Nanobody variants against a Sel1 repeat family protein

The target, a Sel1 repeat family protein: MDYVLRRREPEASNTSDAAVADNPRQTAQWLLACAAQGELEAQALLGQILLDGHGIQRDPALARRWFSIAAARGHSMAINMLGRCHEHGWGGATDLPAALNCYQSAAAKGLDWAMYNQANLLATGRAGVVDLAQAFCLYQQAAELGHAKSMNLLGRFYEEGTVVLADPQTALEWFRRSAEGGDFRGQFSYAGRLLEQGDLTGAISWFNTALATGNLNFLRSASRTLQGLNHPELYDISQRYAQRTAELESSV

The starting nanobody, numbered sequentially: QVQLVESGGGLVQSGDSLRLSCTASGRSFLSLTMGWYRQAPGKRRELVADITFLGSTNYADSVKGRFTISRDNTKDTVYLQMNSLKPEDTAVYYCNAFDVFQKENYWGKGTQVTVSS

Computed backbone of the complex, before any changes:
């Protein structure tokens, strides 16, 4: 994944706790010490580096235990990450009802990512319950907190008329806010709407922005969409999408 | 979500100093790697400096020895001290936060720094 811990700064203060680590292994050792002393943020962060194998041998079972420790103390992101462990089977068996319960608990504490994750399970029915009305409300709550991915999904509800009357103008506004919030899927959605309105320059600008940050799964789908349009003015951007997709596939 | 508010940009002369600030809200600051990027006209956005939640720093070669990044975890704020500014430093400077749990980047709106001869 994208996160990289840096080497320790050479001028590190001999009295500063903040200047202790200069590489991933030293960071892991520092987090272990802090977590053992009961520092709540360190307990959650230790769970994350164990899950990722960053500076420490990857150990999802131990990661789950540290997330559980922080979650029991009310750490909302740790509750959410414990839910993700249940959803994806990290450090144990998949348990989608338990994932839903974790997300609900973290969402009740105001965590936008947990609202998004709860809504995803309710919208797809993967945890055994479909509730599109509640999913809409959760996406709306997360979007009002500034959660860009939820803004894009909310825009799709308004575009398609799912549990609300279809409202293309409201959808457009949510896509714009999602794009400005940095969600590459929202940027692609908004670019598509600008293209439909005849704003070719604006569309290409947002397609380029989405290209810069899009992951492989997005780029595969987006490249096929752009190629399918057969739009002469989009040929260059379509080729950039295809090339970037190929670059990411070859670096697997 | 994470909101980033930059301040401290402006117009200065070659050789001057500026200090940029960026305050983060909406997430625990300790879970964020903070950074400064810049984009000059006609160029790609490039990393200037970043600082991990533990205080470990990294600098672009072009600014080493002139710029210093620091963070104040009690104020949820990252700083970029820019000394010995050159016309080549002219750019829009963007605050960046990377959330280690979600692996997501958040961006400020940017602040203009202009260095005249």
């Amino acid at each position: 994944m994208d996160y990289v811990l840096r080497r320790r700064e050479p001028e590190a203060s001999n009295t500063s706790d903040a200047a202790v680590a200069d590489n991933p292994r030293q960071t892991a050792q520092w987090l272990l010490a802090c977590a053992a002393q009961g520092e709540l943020e360190a307990q959650a962060l230790l769970g994350q580096i164990l899950l990722d194998g960053h500076g420490i041998q990857r150990d999802p079972a131990l990661a789950r235990r540290w997330f559980s420790i922080a979650a029991a103390r009310g750490h909302s992101m740790a509750i959410n990450m414990l839910g993700r462990c249940h959803e994806h089977g990290w450090g144990g068996a998949t348990d989608l009802p338990a994932a839903l319960n974790c997300y609900q608990s973290a969402a009740a504490k105001g965590l936008d990512w947990a609202m998004y994750n709860q809504a995803n399970l309710l919208a797809t029915g993967r945890a055994g319950v479909v509730d599109l009305a509640q999913a809409f409300c959760l996406y709306q709550q997360a979007a009002e907190l500034g959660h860009a991915k939820s803004m894009n999904l909310l825009g799709r509800f308004y575009e398609e008329g799912t549990v609300v009357l279809a409202d293309p103008q409201t959808a457009l506004e949510w896509f714009r806010r999602s794009a400005e919030g940095g969600d590459f899927r929202g940027q692609f959605s908004y670019a598509g709407r600008l293209l439909e309105q005849g704003d070719l320059t604006g569309a290409i600008s947002w397609f380029n922005t989405a290209l810069a940050t899009g992951n492989l799964n997005f780029l595969r789908s987006a490249s096929r969409t752009l190629q399918g349009l057969n739009h002469p003015e989009l040929y260059d951007i379509s080729q950039r999408y295809a090339q970037r997709t190929a670059e990411l596939e070859s670096s697997v | 979500q994470v909101q980033l508010v930059e301040s401290g940009g402006g117009l200065v002369q070659s050789g001057d100093s500026l200090r940029l600030s960026c305050t983060a809200s909406g997430r625990s600051f300790l879970s964020l790697t903070m950074g400064w990027y810049r984009q000059a006209p006609g160029k790609r956005r490039e990393l200037v400096a970043d600082i991990t939640f533990l205080g470990s720093t990294n600098y672009a070669d072009s600014v080493k020895g002139r710029f210093t990044i620091s963070r104040d975890n009690t104020k949820d704020t990252v700083y970029l001290q820019m000394n010995s500014l050159k016309p080549e430093d002219t750019a829009v400077y963007y605050c960046n936060a990377f959330d280690v749990f979600q692996k997501e980047n958040y961006w400020g709106k940017g602040t203009q720094v202009t260095v005249s001869s």

Every structure and binding effect here, however plausible, is computed rather than measured.

Binder R27, in CDR1, rests against target M77 and forms a salt bridge with D112, while binder T52, in CDR2, makes no lasting contact. Would R27K with T52L be a step backward? Yes, predicted binding worsens sharply. K27 only grazes target W113, and L52 target H54. The nanobody shifts, losing the hydrogen bond from its S28 to target E41. Lysine keeps the charge but may lack arginine's reach, though either replacement could be responsible.

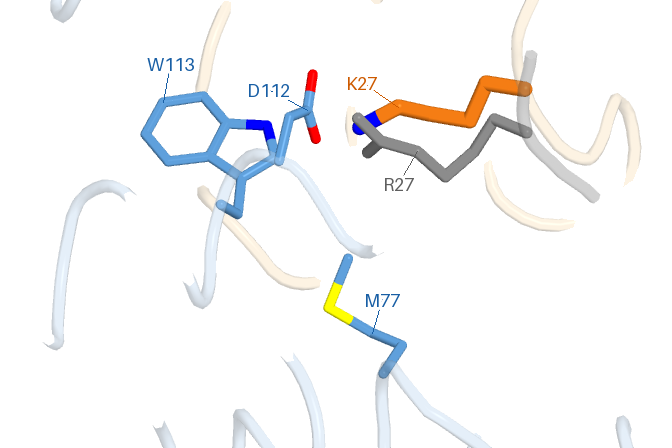
R27K beside target M77, D112 and W113, with the old side chain gray, the new one orange and the target blue. Dashes in these pictures mark polar contacts in a single prediction; the discussion ignores those that don't recur across predictions.

Binder F101, in CDR3, nestles among target A44, L45, Q48, M77 and M81, while binder S56, in CDR2, brushes target A18, A21 and D22. True or false: S56G with F101P strengthens binding? False; predicted binding gets far weaker. No reliable bound arrangement emerges. Proline probably cannot fill the ring's space, and both replacements may disturb their loops.

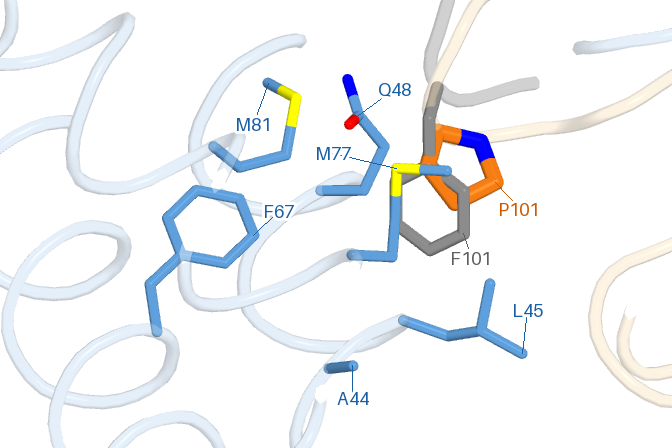
F101P among target A44, L45, Q48, M77 and M81.

Binder L30, in CDR1, lies against target E41, V100 skims target L45 and Q48, and F101 fills its largely nonpolar pocket. Does binding get worse or better with L30S, V100I and F101Y? Most likely neither, by prediction. S30 hydrogen-bonds to target E41, I100 settles against target L45 and Q48, and Y101 keeps the ring's contacts. Losses at binder R27, S28 and F53 may offset the gains. The starting design stays.

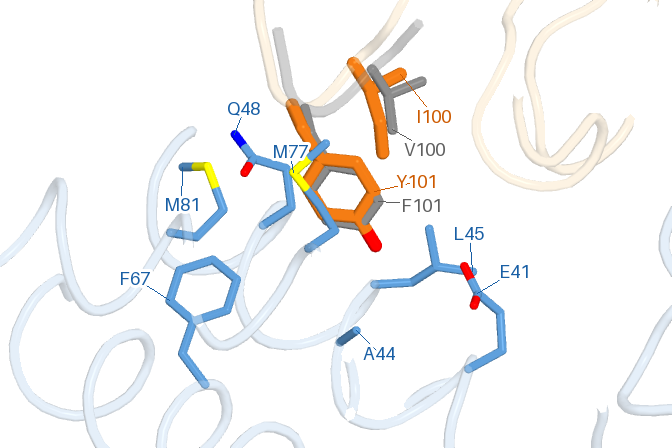
F101Y and V100I with target E41, L45, Q48 and M77.

Does T52S, at a position without steady contact, strengthen the hold when combined with the same V100I and F101Y around target L45 and Q48? Yes, modelled binding strengthens, and all three replacements carry forward. S52 remains unengaged, I100 meets target Q48, and Y101 hydrogen-bonds to the backbone of target L45. The added hydroxyl may anchor the ring. Since the CDR3 pair brings no gain in the previous variant, keeping L30 or adding S52 apparently matters too.

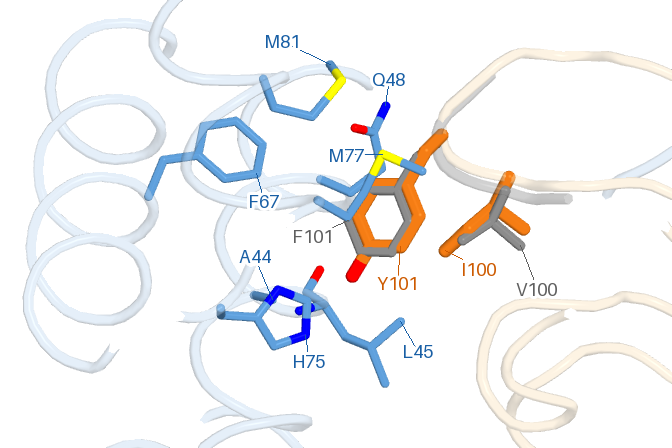
F101Y and V100I with target A44, L45, Q48 and M81.

Binder L30 now touches target L5 and E41, and binder Q102 leans on target W113. Where does the L30S, Q102F variant land relative to the best design so far? Far below it in predicted binding. S30 hydrogen-bonds to target E41 and F102 reaches target M77, N80 and W113, but the binder moves and Y101 loses its bond to the target backbone. That disruption may outweigh the new contacts.

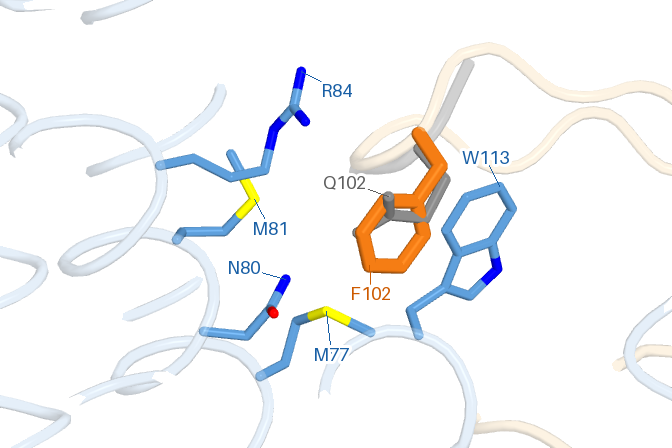
Q102F near target M77, N80, R84 and W113.

Were the binder to carry L30R and Y101H, replacing the leucine beside target E41 and the tyrosine bonded to target L45, how would it fare? It is expected to bind worse than the best design so far. R30 forms a salt bridge with target E39. H101 hydrogen-bonds to target Q48 but leaves A44 and L45, suggesting that a smaller, more polar ring fills this pocket poorly.

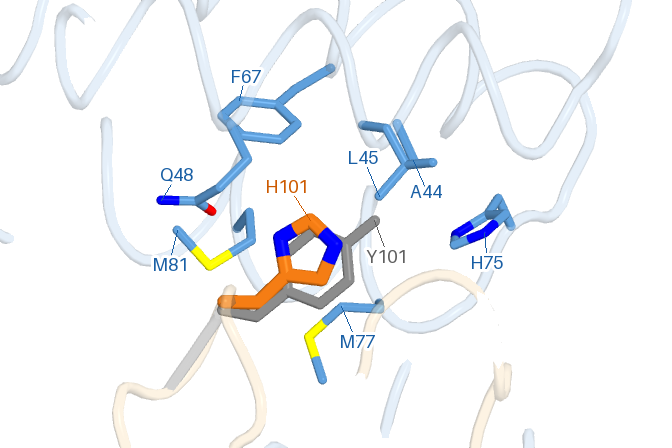
Y101H among target A44, L45, Q48 and M77.

Binder L30 contacts target L5 and E41, whereas binder S52 and N58, in CDR2, have no stable partners. Would L30I, S52A and N58S be a step backward? Yes, computed binding worsens. I30 keeps target E41 and trades L5 for Y3 as the binder shifts. These contacts do not explain the decline.

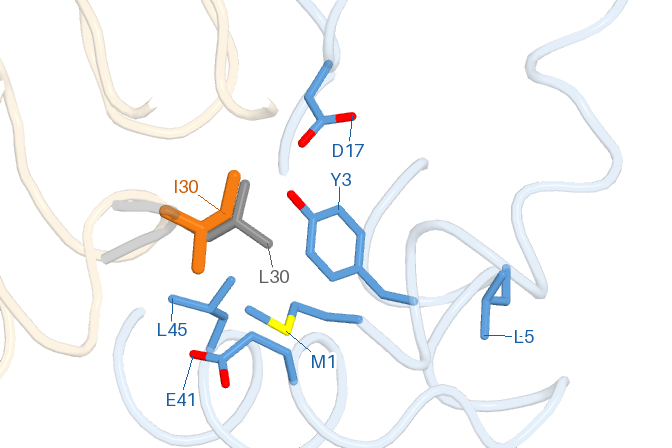
L30I near target Y3, L5, E41 and L45.

Binder S56 just reaches target D22, and binder Q102 rests on target W113. True or false: S56N with Q102G strengthens binding? False; modelled binding is much weaker. N56 hydrogen-bonds to target Q26, but G102 holds nothing, and binder F53 slips off target L45 and I49. Glycine probably sacrifices packing and loosens CDR3.

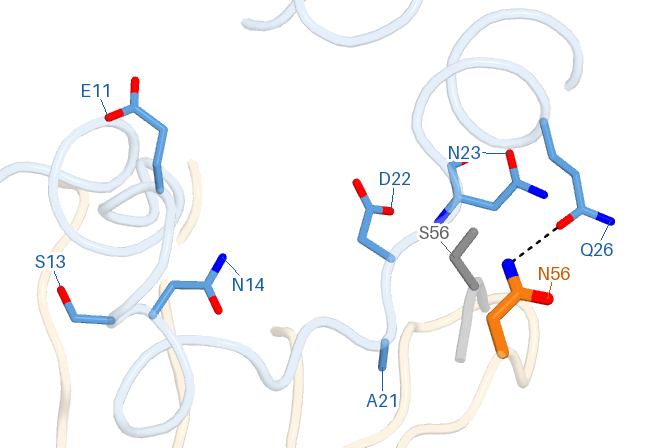
S56N beside target A21, D22, N23 and Q26.

Binder F53, in CDR2, sits against target L45, I49 and H54, while binder S56 grazes target D22. Does binding get worse or better with F53Y and S56Q? Worse, the prediction suggests. In a shifted complex, Y53 retains only target L45, and Q56 brushes target E9 and P10. Reduced nonpolar packing may be the cost.

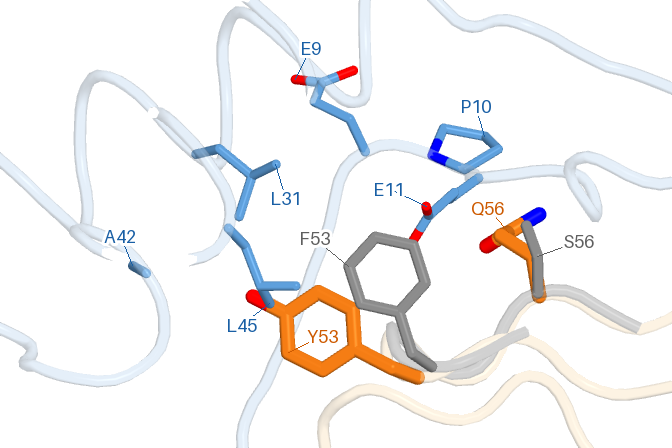
S56Q and F53Y near target E9, P10 and L45, with the old binder laid onto the new pose.

Neither D50 nor S52 in the binder's CDR2 touches the target consistently. Does D50N with S52G strengthen the binder's hold? No, predicted binding falls steeply. No dependable complex is found, so contacts offer no explanation. These residues may help shape the loop.

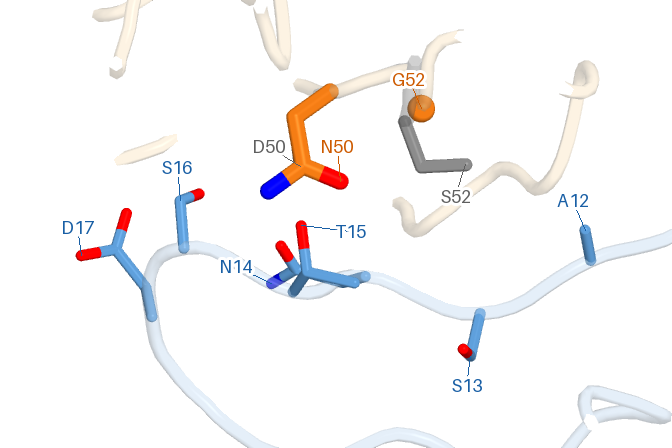
D50N and S52G near target A12 through D17, with the variant laid onto the earlier design's pose.

Binder L54 touches target T27, and binder Q102 touches target W113. Where does the L54I, Q102Y variant land relative to the best design so far? Above it in predicted binding, and both replacements are kept. I54 spans target Q26, T27 and W30. Y102 lies against target M77, R84 and W113 and hydrogen-bonds to N80 and N117. Its hydroxyl may satisfy polar partners that the earlier phenylalanine cannot, although I54 could share the credit.

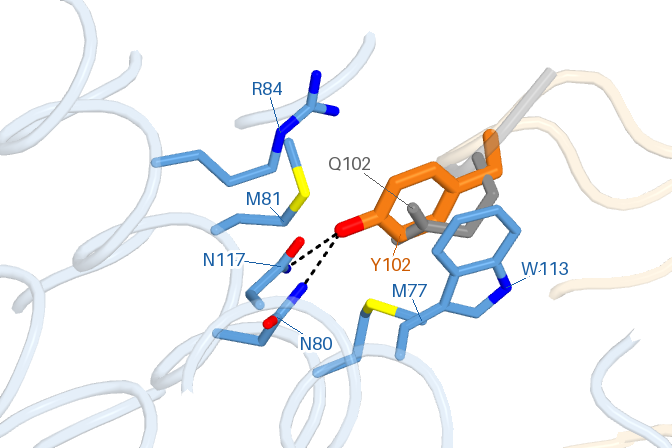
Q102Y among target M77, N80, R84, W113 and N117.

Binder T33, in CDR1, skims target V20, and binder F53 now meets target T27, W30, L31 and L45. Were the binder to carry T33D and F53Y, how would it fare? It is predicted to be on par with the best design so far, and neither replacement is kept. D33 finds no steady partner, Y53 loses target W30, and binder D50 releases target V20 and A21. Why these losses cost so little is unclear.

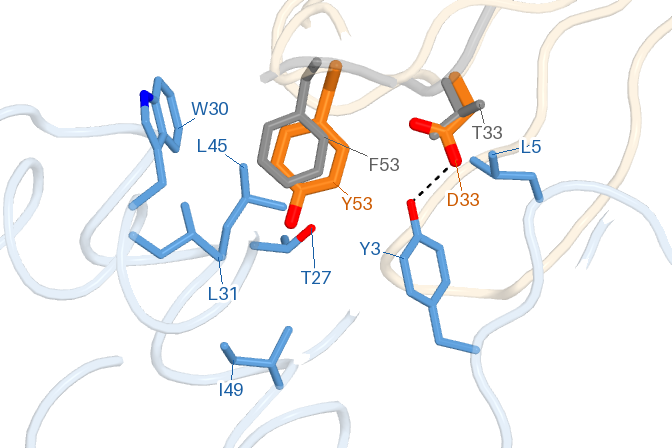
F53Y and T33D with target T27, W30, L31 and L45.

Binder F53 still covers that patch, and binder N58 rests on target A21. Would F53I with N58V be a step backward? No, a step forward in computed binding, and both carry over. I53 touches only target T27, while V58 covers target V20 and A21. Valine plausibly suits this nonpolar loop, though its effect cannot be separated from isoleucine's.

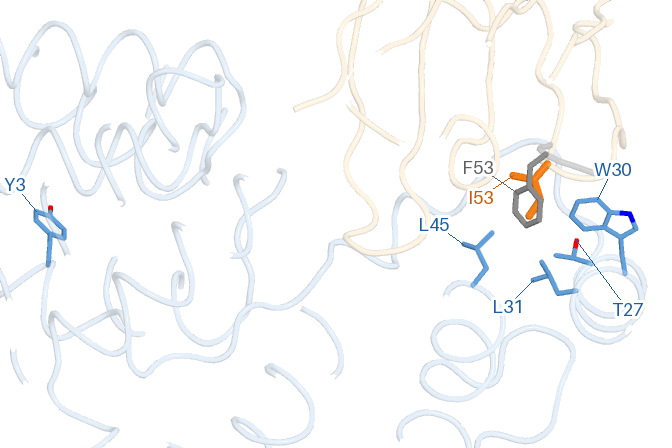
F53I beside target T27, W30, L31 and L45.

Binder R27 leans on target M77, and binder Y101 hydrogen-bonds to target E41 and the L45 backbone. True or false: R27H with Y101F strengthens binding? False; expected binding gets weaker. H27 merely brushes target L111, D112 and W113. F101 fills the pocket without tyrosine's hydrogen bonds. Losing the hydroxyl, arginine's reach or both may account for the drop.

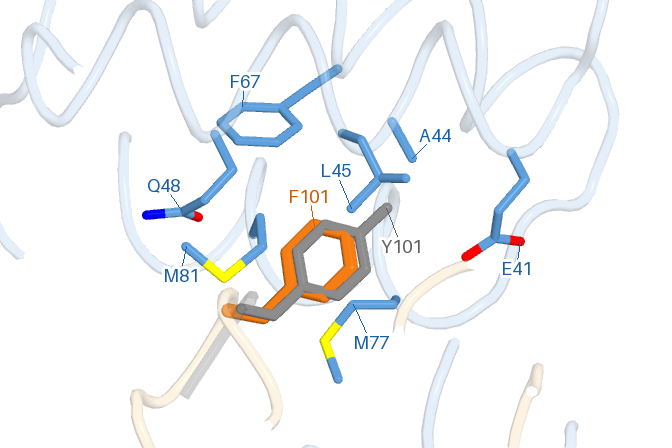
Y101F among target E41, A44, L45, Q48 and M77.

Binder L30 contacts target W30, E41 and L45, I54 covers target Q26, T27 and W30, and S56 grazes target A21, N23 and Q26. Does binding get worse or better with L30R, I54S and S56H? Worse, as modelled. R30 pairs with target E39 but leaves W30 and L45, S54 keeps only target W30, and H56 meets target A21 and N23. The salt bridge probably cannot repay the lost packing.

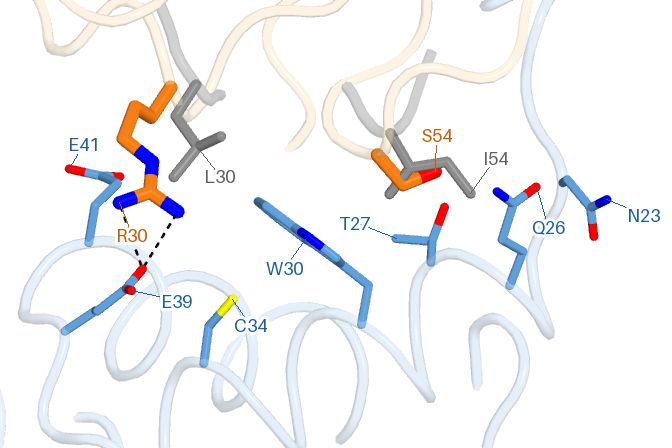
L30R and I54S near target Q26, T27, W30, E39 and E41.

The best design overall carries T52S, F53I, L54I, N58V, V100I, F101Y and Q102Y, and is predicted to bind far better than the starting nanobody.

Its sequence: QVQLVESGGGLVQSGDSLRLSCTASGRSFLSLTMGWYRQAPGKRRELVADISIIGSTVYADSVKGRFTISRDNTKDTVYLQMNSLKPEDTAVYYCNAFDIYYKENYWGKGTQVTVSS

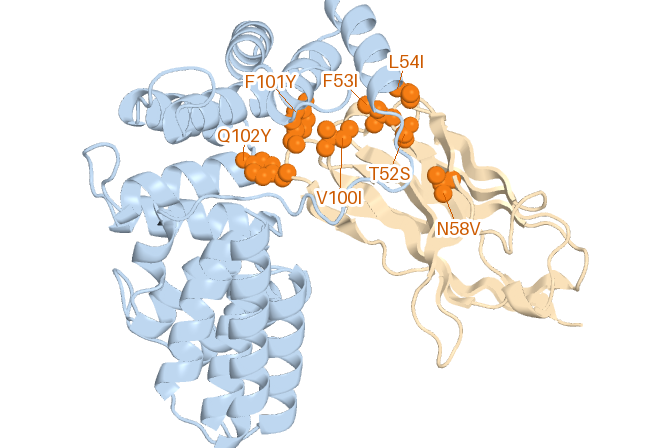
The final complex, with the target pale blue, the binder pale orange and the changed side chains as orange spheres.

The predictions favor a CDR3 that combines aromatic packing with hydrogen bonding: binder Y101 between target E41, L45 and M77, and binder Y102 against target W113, N80 and N117. Beside them, binder I100 rests on target L45, and binder K103 pairs with target D52. They also favor aliphatic side chains at binder positions 30, 53, 54 and 58, covering the target's helical surface around T27, W30 and L45 and its loop at V20 and A21. Binder R27, D50 and S52 appear worth retaining.

The predictions disfavor variants with proline or histidine at binder position 101, glycine at 52 or 102, a shorter side chain at 27, or arginine in place of L30. Because every variant changes several residues, these preferences are inferences, but together they suggest that a new polar contact helps little when the packing around it is lost.